# Mutating a minibinder against a Cytophagales acylphosphatase

The target is an acylphosphatase from Cytophagales.

Target sequence: MVYAFKKQTMKKSLIIRISGQLGGTLFRQAARQRAEKLGLTGTARNQSNGELRIEVEGEEEALQTFQEWCKTGPEGTQVDHVEVMDGPLQEFDRFMEMR

Starting binder: DVEELLAEYRRAMRRYFAKHRRKLARQKTPRGRQRVLRRTERYMARVYLRLLLRHIAEDPSDEPDTLAELREEAAFVGRQALKAFERLVEAEEQ

Modelled complex:
């Protein structure tokens, strides 16, 4: 049965770039919390250009939920743009905020 | 800045991988292979932590990190380096 094989082995990785008024580390911290609740692994790092770069991987449905959340983020932030691209699987063992 | 830190880390990683890939490939036992891998993980974590601490000393942030947080980040980076090393050696074995 084709559908049975797809449920547990369909891991994907996304690169998400977020711009806007992200509240310093507020969005990055919220992203970690949200990813952990969704069972996702990866990294979140503030960039020198003011963007937040997220590399996130896991189950496809959880990734869809996560990227939809990124359009809004936590209270006290304003998201101007979200860019999402496919990325390579890196086998992250947790979600980590990077300095 | 962080980009300089990451570039320096990647160079250190390349040098380490080039120097030690044959040690891993020559291991005949799972125990020997595991020893090389654990050494790689610890070394790359220590390199990252050293670079991170230097970066912070040269460019202090308004939001100070605890030493525990920095060590946790370094350990994570070391584990990622281990996986990259394994992939490199496995690709050469194919």
């Amino acid at each position: 049965m084709v559908y049975a094989f797809k449920k547990q082995t369909m891991k994907k990785s996304l690169i998400i770039r977020i711009s806007g008024q992200l509240g310093g580390t507020l969005f990055r911290q919220a992203a970690r919390q949200r990813a952990e609740k969704l069972g996702l692994t990866g990294t979140a790092r503030n960039q020198s250009n003011g963007e937040l770069r997220i590399e996130v991987e896991g189950e496809e449905e959880a990734l869809q939920t996560f990227q939809e959340w990124c359009k809004t983020g936590p209270e006290g932030t304003q998201v101007d743009h979200v860019e999402v691209m496919d990325g390579p699987l890196q086998e992250f063992d947790r979600f980590m905020e990077m300095r | 800045d962080v980009e300089e830190l990451l570039a320096e880390y990647r160079r250190a990683m390349r040098r380490y991988f080039a120097k030690h890939r044959r040690k891993l490939a020559r291991q005949k036992t799972p125990r020997g292979r595991q020893r090389v891998l654990r050494r790689t993980e610890r070394y790359m974590a220590r390199v990252y932590l050293r670079l991170l601490l230097r970066h912070i000393a040269e460019d202090p942030s308004d939001e100070p990190d605890t030493l525990a947080e920095l060590r946790e980040e370094a350990a994570f980076v070391g584990r990622q380096a281990l996986k990259a090393f394994e992939r490199l050696v496995e690709a050469e074995e194919q």

All structures and binding effects described here are computed predictions, and nothing has been measured.

## 1. E86R

E86R is computed to be favorable relative to the starting design. Binder E86, on helix 3, has no stable contact with the target, whereas arginine forms a salt bridge with target E91. The gain probably comes from replacing a negative charge near that carboxylate with a long, positive side chain that can pair with it. This mutant becomes the baseline.

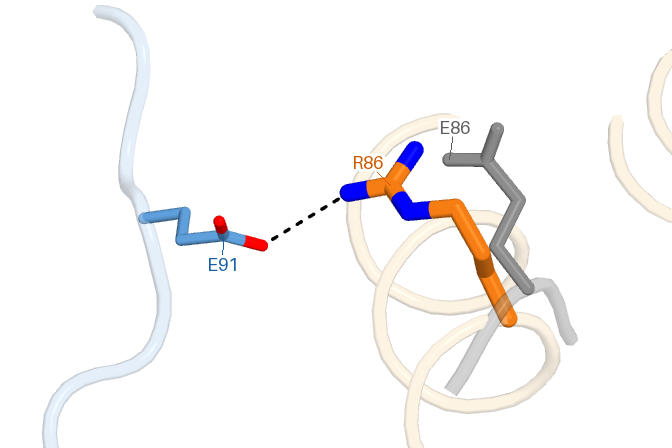
E86R beside target E91, with the old side chain in gray, the new one in orange and the target in blue. These views use one predicted model apiece and draw its polar contacts as dashes; a bond that most other predictions lack is treated as absent in the text.

## 2. E63D+D65L+E72Q+F76L

The calculation strongly disfavors E63D+D65L+E72Q+F76L. In the baseline, binder loop residue E63 grazes target R99, and D65 forms a salt bridge with it. On helix 3, E72 pairs with target R94 and lies against M96, while binder F76 nestles among target T43, F92, R94, M96 and M98.

The mutant shortens one acid, removes two negative charges and gives up the aromatic ring. It cannot be placed reliably on the target, and the blame cannot be assigned to any single mutation. None is kept.

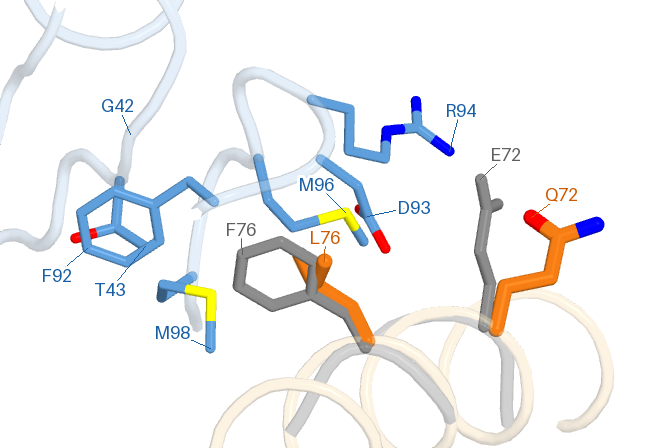
F76L and E72Q laid onto the baseline pose, near target T43, F92, R94, M96 and M98.

## 3. E73D

E73D scores far below the baseline and is dropped. From helix 3, binder E73 rests against target M98 and hydrogen-bonds to the backbone of target R99. With aspartate, no dependable binding arrangement is predicted. The charge is the same but the side chain is one methylene shorter, so reach is the likely problem: a backbone partner has little freedom to move toward a shorter acid.

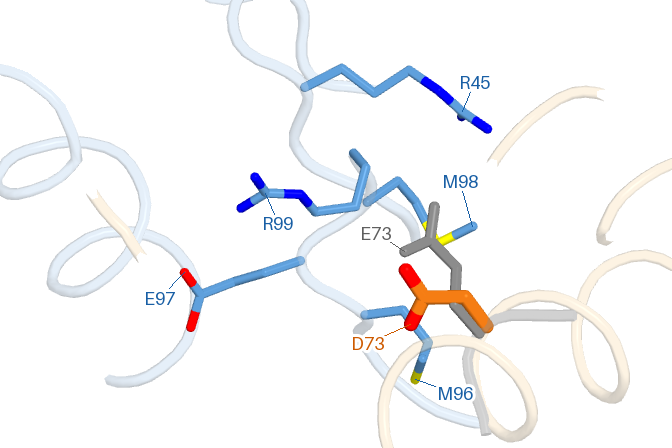
E73D with target R45 and the stretch from M96 to R99.

## 4. F76Q

F76Q is computed to be unfavorable. The binder's helix 3 phenylalanine contacts target T43, F92, R94, M96 and M98, and glutamine retains only M96. A flexible, polar amide is presumably a poor substitute for a broad ring on this largely nonpolar patch. Binder D65 and E72 gain packing against target R99 and R94, respectively, but that does not make up the difference. The baseline keeps F76.

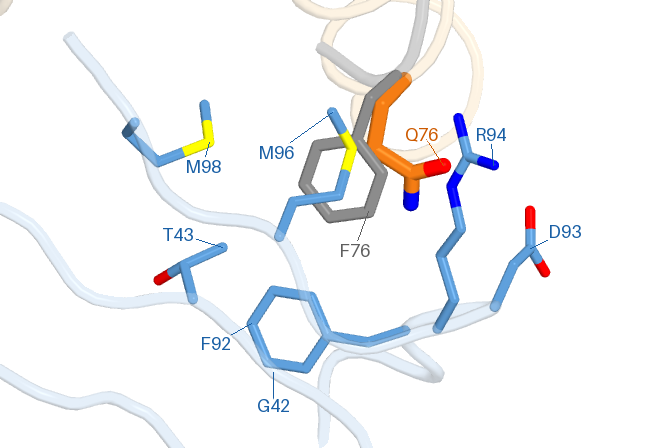
F76Q among target T43, F92, R94, M96 and M98.

## 5. F76V

F76V is strongly disfavored by the calculation, so the baseline stands. Like glutamine, valine holds on to target M96 while losing T43, F92, R94 and M98. Since it is nonpolar yet costs more than glutamine, hydrophobicity alone seems insufficient here. Its short, β-branched side chain probably cannot extend far enough from the helix to cover the patch.

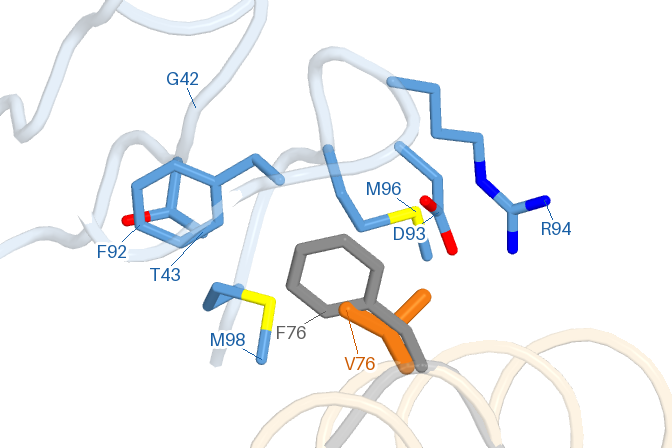
F76V facing target T43, F92, R94, M96 and M98.

## 6. E73G

The E73G mutant scores far below the baseline and is set aside. Removing the side chain removes both the contact with target M98 and the hydrogen bond to the R99 backbone. The binder adopts a different pose, in which its G73 only brushes target G23. This suggests that the glutamate helps fix where the binder sits, although glycine may also loosen helix 3.

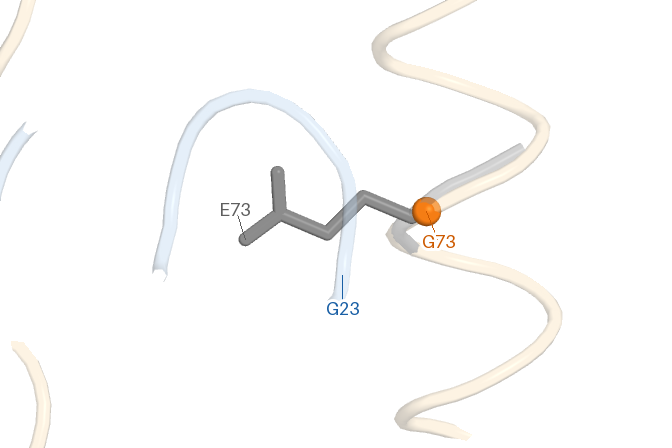
E73G near target G23, with the baseline binder laid onto the mutant's pose.

## 7. F76G

F76G is computed to be highly unfavorable and is not kept. Glycine leaves nothing to fill the space among target T43, F92, R94, M96 and M98, and the model finds no convincing placement for the binder. Added helix flexibility may contribute, but the simplest reading of glutamine, valine and glycine together is that this site needs a large packing surface.

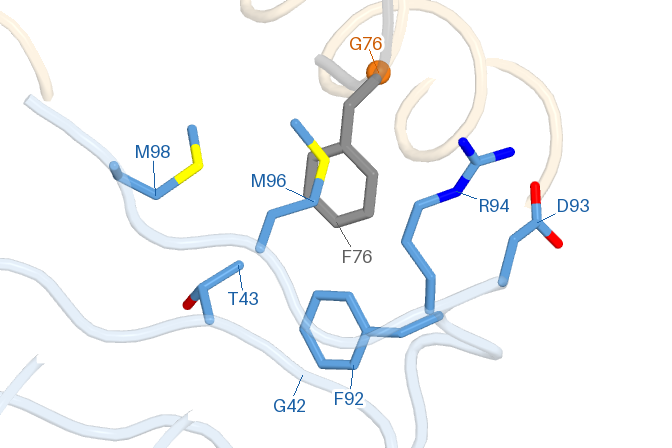
F76G and the target surface around T43, F92, M96 and M98.

## 8. K83H

K83H scores about level with the baseline. Binder K83, on helix 3, lies against target E91, hydrogen-bonds to its backbone and forms a salt bridge with target D93. Histidine preserves the E91 packing and hydrogen-bonds to D93 instead. Meanwhile, binder E72 gains packing against target R94, and binder R87 gains a hydrogen bond to the target Q90 backbone. The gains and losses appear to cancel, and K83 stays.

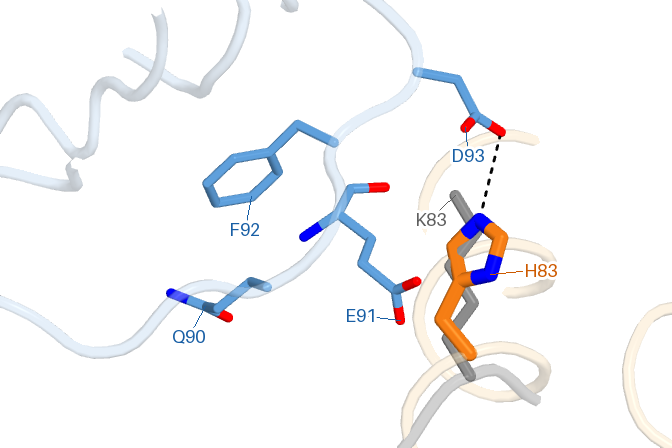
K83H alongside target Q90, E91, F92 and D93.

## 9. E73R

The calculation heavily disfavors E73R. In place of glutamate's packing on target M98 and hydrogen bond to the R99 backbone, arginine makes only glancing contact with target M96, E97 and R99. The disturbance spreads, with binder V2 losing target R45 and binder L52 losing target R99.

Arginine's side chain cannot accept a hydrogen bond as a carboxylate does, and its charge probably suits the nearby target arginines poorly. The baseline keeps E73, whose length and charge both seem to matter.

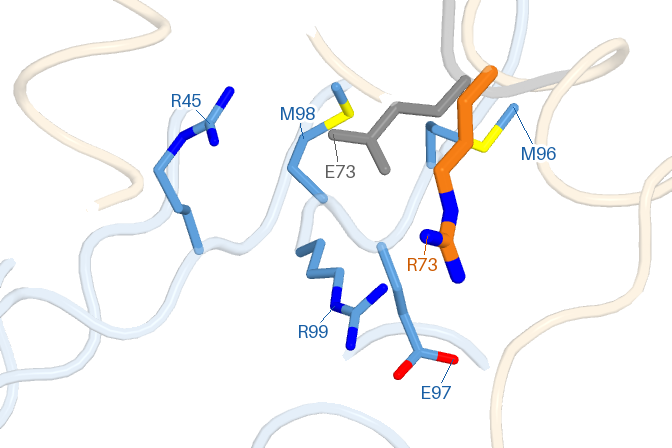
E73R with target R45, M96, E97, M98 and R99.

## 10. V2Q+Y48Q+P60W+Q80I

V2Q+Y48Q+P60W+Q80I scores far below the baseline and is discarded. Before mutation, binder V2 on helix 1 leans on target R45, binder Y48 on helix 2 lightly touches target R45 and M98, and loop residue P60 has no lasting target contact. Binder Q80, on helix 3, hydrogen-bonds to the target Q90 backbone and sits against F92.

The mutant has no reliable pose. Isoleucine cannot make glutamine's side-chain hydrogen bond, and replacing proline could reshape the loop, but the individual effects cannot be separated.

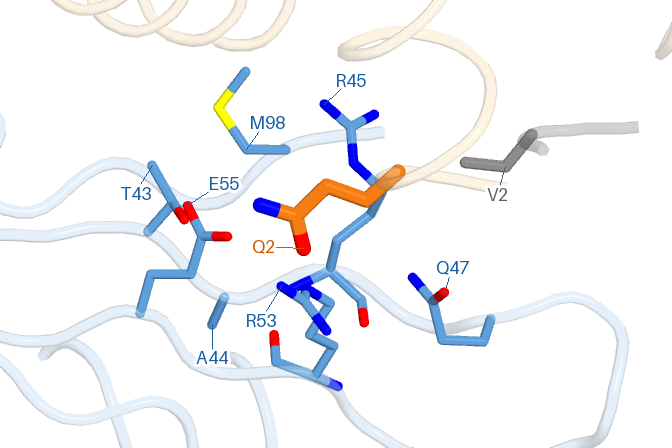
V2Q laid onto the baseline pose, near target T43, R45, Q47 and M98.

## 11. L5M

L5M is favored by the calculation. Binder L5, on helix 1, makes no consistent target contact, and methionine just reaches target R45. An unbranched, flexible side chain may fit this edge of the interface more easily, but so faint a contact does not really explain the gain. L5M joins E86R in the baseline.

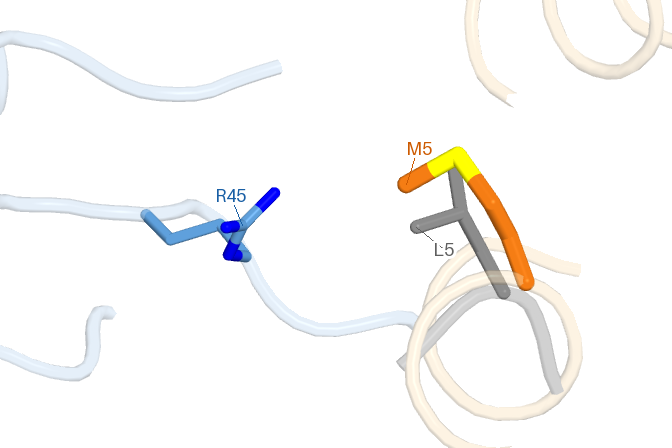
L5M next to target R45.

## 12. R87W

R87W scores below the new baseline. Binder R87, on helix 3, forms a salt bridge with target E91, while tryptophan finds no steady partner. The bridge between binder K83 and target D93 disappears too. This acidic stretch of the target seems to reward positive charge more than aromatic bulk, and R87 is retained.

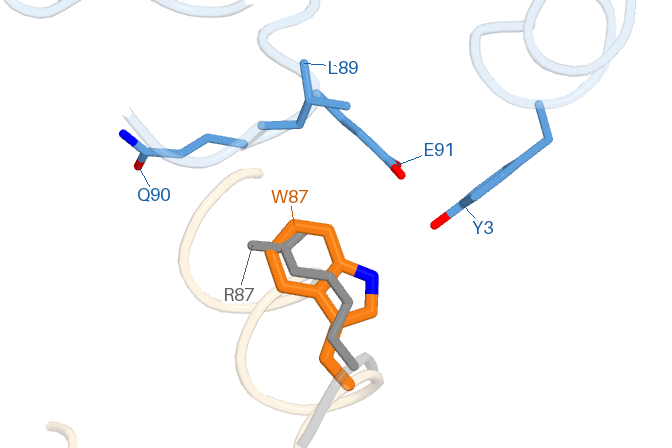
R87W with target Y3, L89, Q90 and E91.

## 13. D65V

D65V is computed to be roughly neutral and is not adopted here. Binder loop residue D65 lies against target R99 in a salt bridge, and valine gives up that contact. Binder I56 and S61 also lose their contacts with R99, and binder E3 loses a hydrogen bond to target Q47. The contacts do not explain why this costs so little, though the D65 bridge appears dispensable.

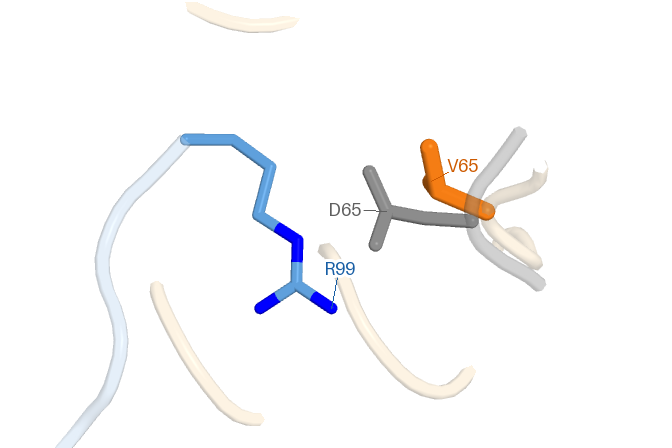
D65V beside target R99.

## 14. L82A

The calculation neither favors nor disfavors L82A. Neither leucine nor alanine engages the target from this helix 3 position, and both suit a helix, which may explain the tolerance. Elsewhere, binder R87 gains a hydrogen bond to the target Q90 backbone, while binder E3 and S61 lose theirs to target Q47 and R99. The baseline is unchanged.

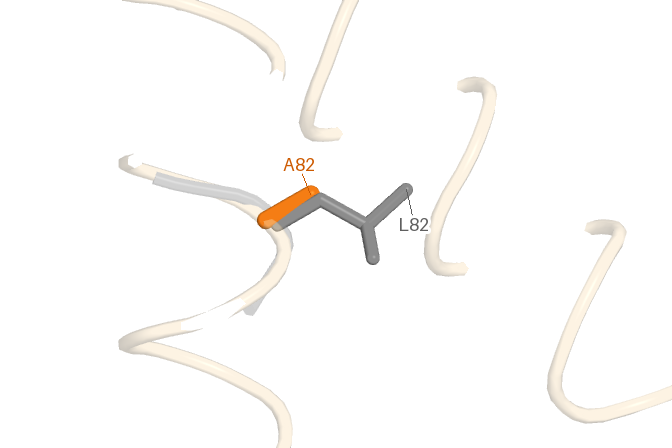
L82A, with no target residue close enough to be drawn.

## 15. D1L+L52V+F76I+R87Y

D1L+L52V+F76I+R87Y is computed to be very unfavorable and is rejected. In the baseline, the binder's N-terminal D1 skims target S48, and its L52 on helix 2 rests on target R99. Binder F76 covers the patch around target F92, M96 and M98, and binder R87 pairs with target E91.

No trustworthy pose emerges for the mutant. The earlier single mutations make the loss of F76 and R87 plausible causes, but none of these particular substitutions is tested alone.

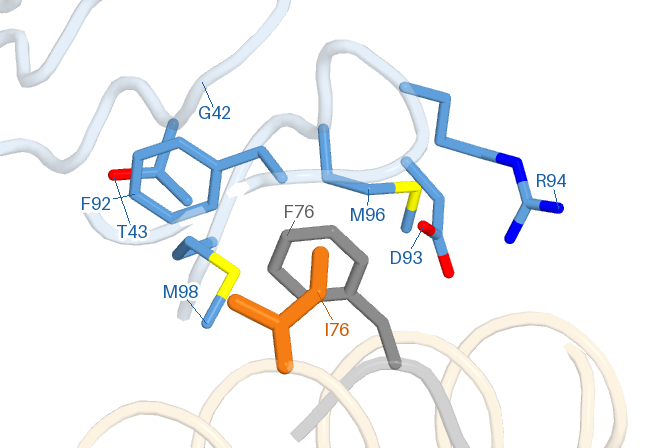
F76I amid target T43, F92, R94, M96 and M98.

## 16. D1S+R10E+D65V+L82A

D1S+R10E+D65V+L82A scores above the baseline, and all four mutations are carried forward. At the binder's N-terminus, serine grazes target S48 as aspartate does. Positions 10, on helix 1, and 82, on helix 3, have no stable target contact before or after. In the loop, V65 only brushes target R99, giving up the aspartate's salt bridge.

Binder E69 now bridges to R99 instead, and binder R87 adds a hydrogen bond to the target Q90 backbone. Binder L52 and I56 lose their packing against R99, and binder E3 loses its bond to target Q47. The rearrangement may account for the gain, but no single mutation can be credited: D65V and L82A are each neutral alone, and D1S and R10E are not isolated.

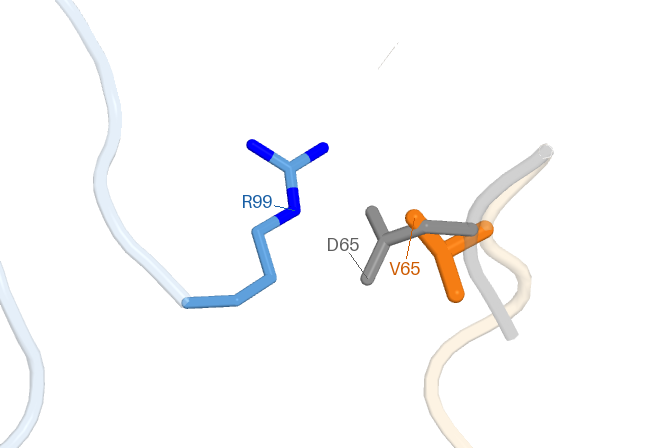
D65V in the combined mutant, shown with target R99.

## 17. E63Y

E63Y is strongly disfavored by the calculation and is not kept. In the current baseline, binder loop residue E63 sits against target T25 and R99 and forms salt bridges with target R28 and R99. With tyrosine, the binder's placement becomes uncertain. A bulky, neutral ring cannot supply the same charge pairing and may also crowd the site.

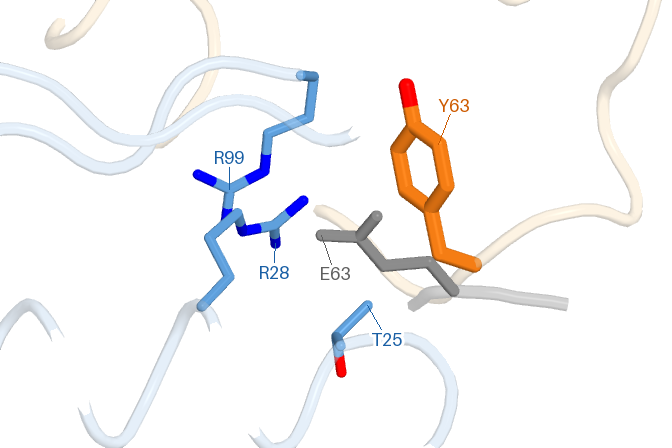
E63Y laid onto the baseline pose, with target T25, R28 and R99.

## The best design and what the target wants

The best design is mutant 16, which carries D1S+L5M+R10E+D65V+L82A+E86R relative to the starting binder. It scores far above the start, and its interface is predicted with confidence.

Final binder: SVEEMLAEYERAMRRYFAKHRRKLARQKTPRGRQRVLRRTERYMARVYLRLLLRHIAEDPSDEPVTLAELREEAAFVGRQAAKAFRRLVEAEEQ

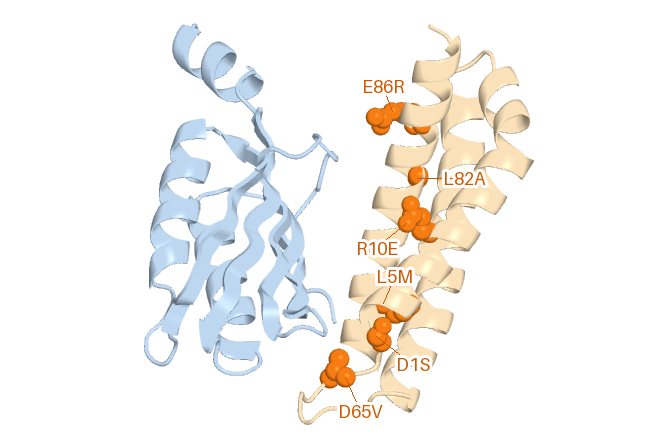
The whole final complex, with the target in pale blue, the binder in pale orange and side chains that differ from the start as orange spheres.

The predictions favor an interface built around binder helix 3. Position 76 prefers phenylalanine, whose ring spans target T43, F92, R94, M96 and M98. Position 73 prefers glutamate, which in the final model contacts target M98, hydrogen-bonds to the R99 backbone and pairs with R45.

Around that center, the predictions favor complementary charges. Binder E63 pairs with target R28 and R99, binder E69 with target R99, and binder E72 with target R94. Farther along helix 3, binder R79, K83, R86 and R87 meet the acidic target pair E91 and D93. Methionine is favored at binder position 5, while positions 65, 82 and 83 tolerate valine, alanine and histidine, respectively.

For predicted binding, avoid smaller or polar residues at binder position 76, shortening or reversing the charge of E73, and trading the charge of E63 or R87 for an aromatic ring.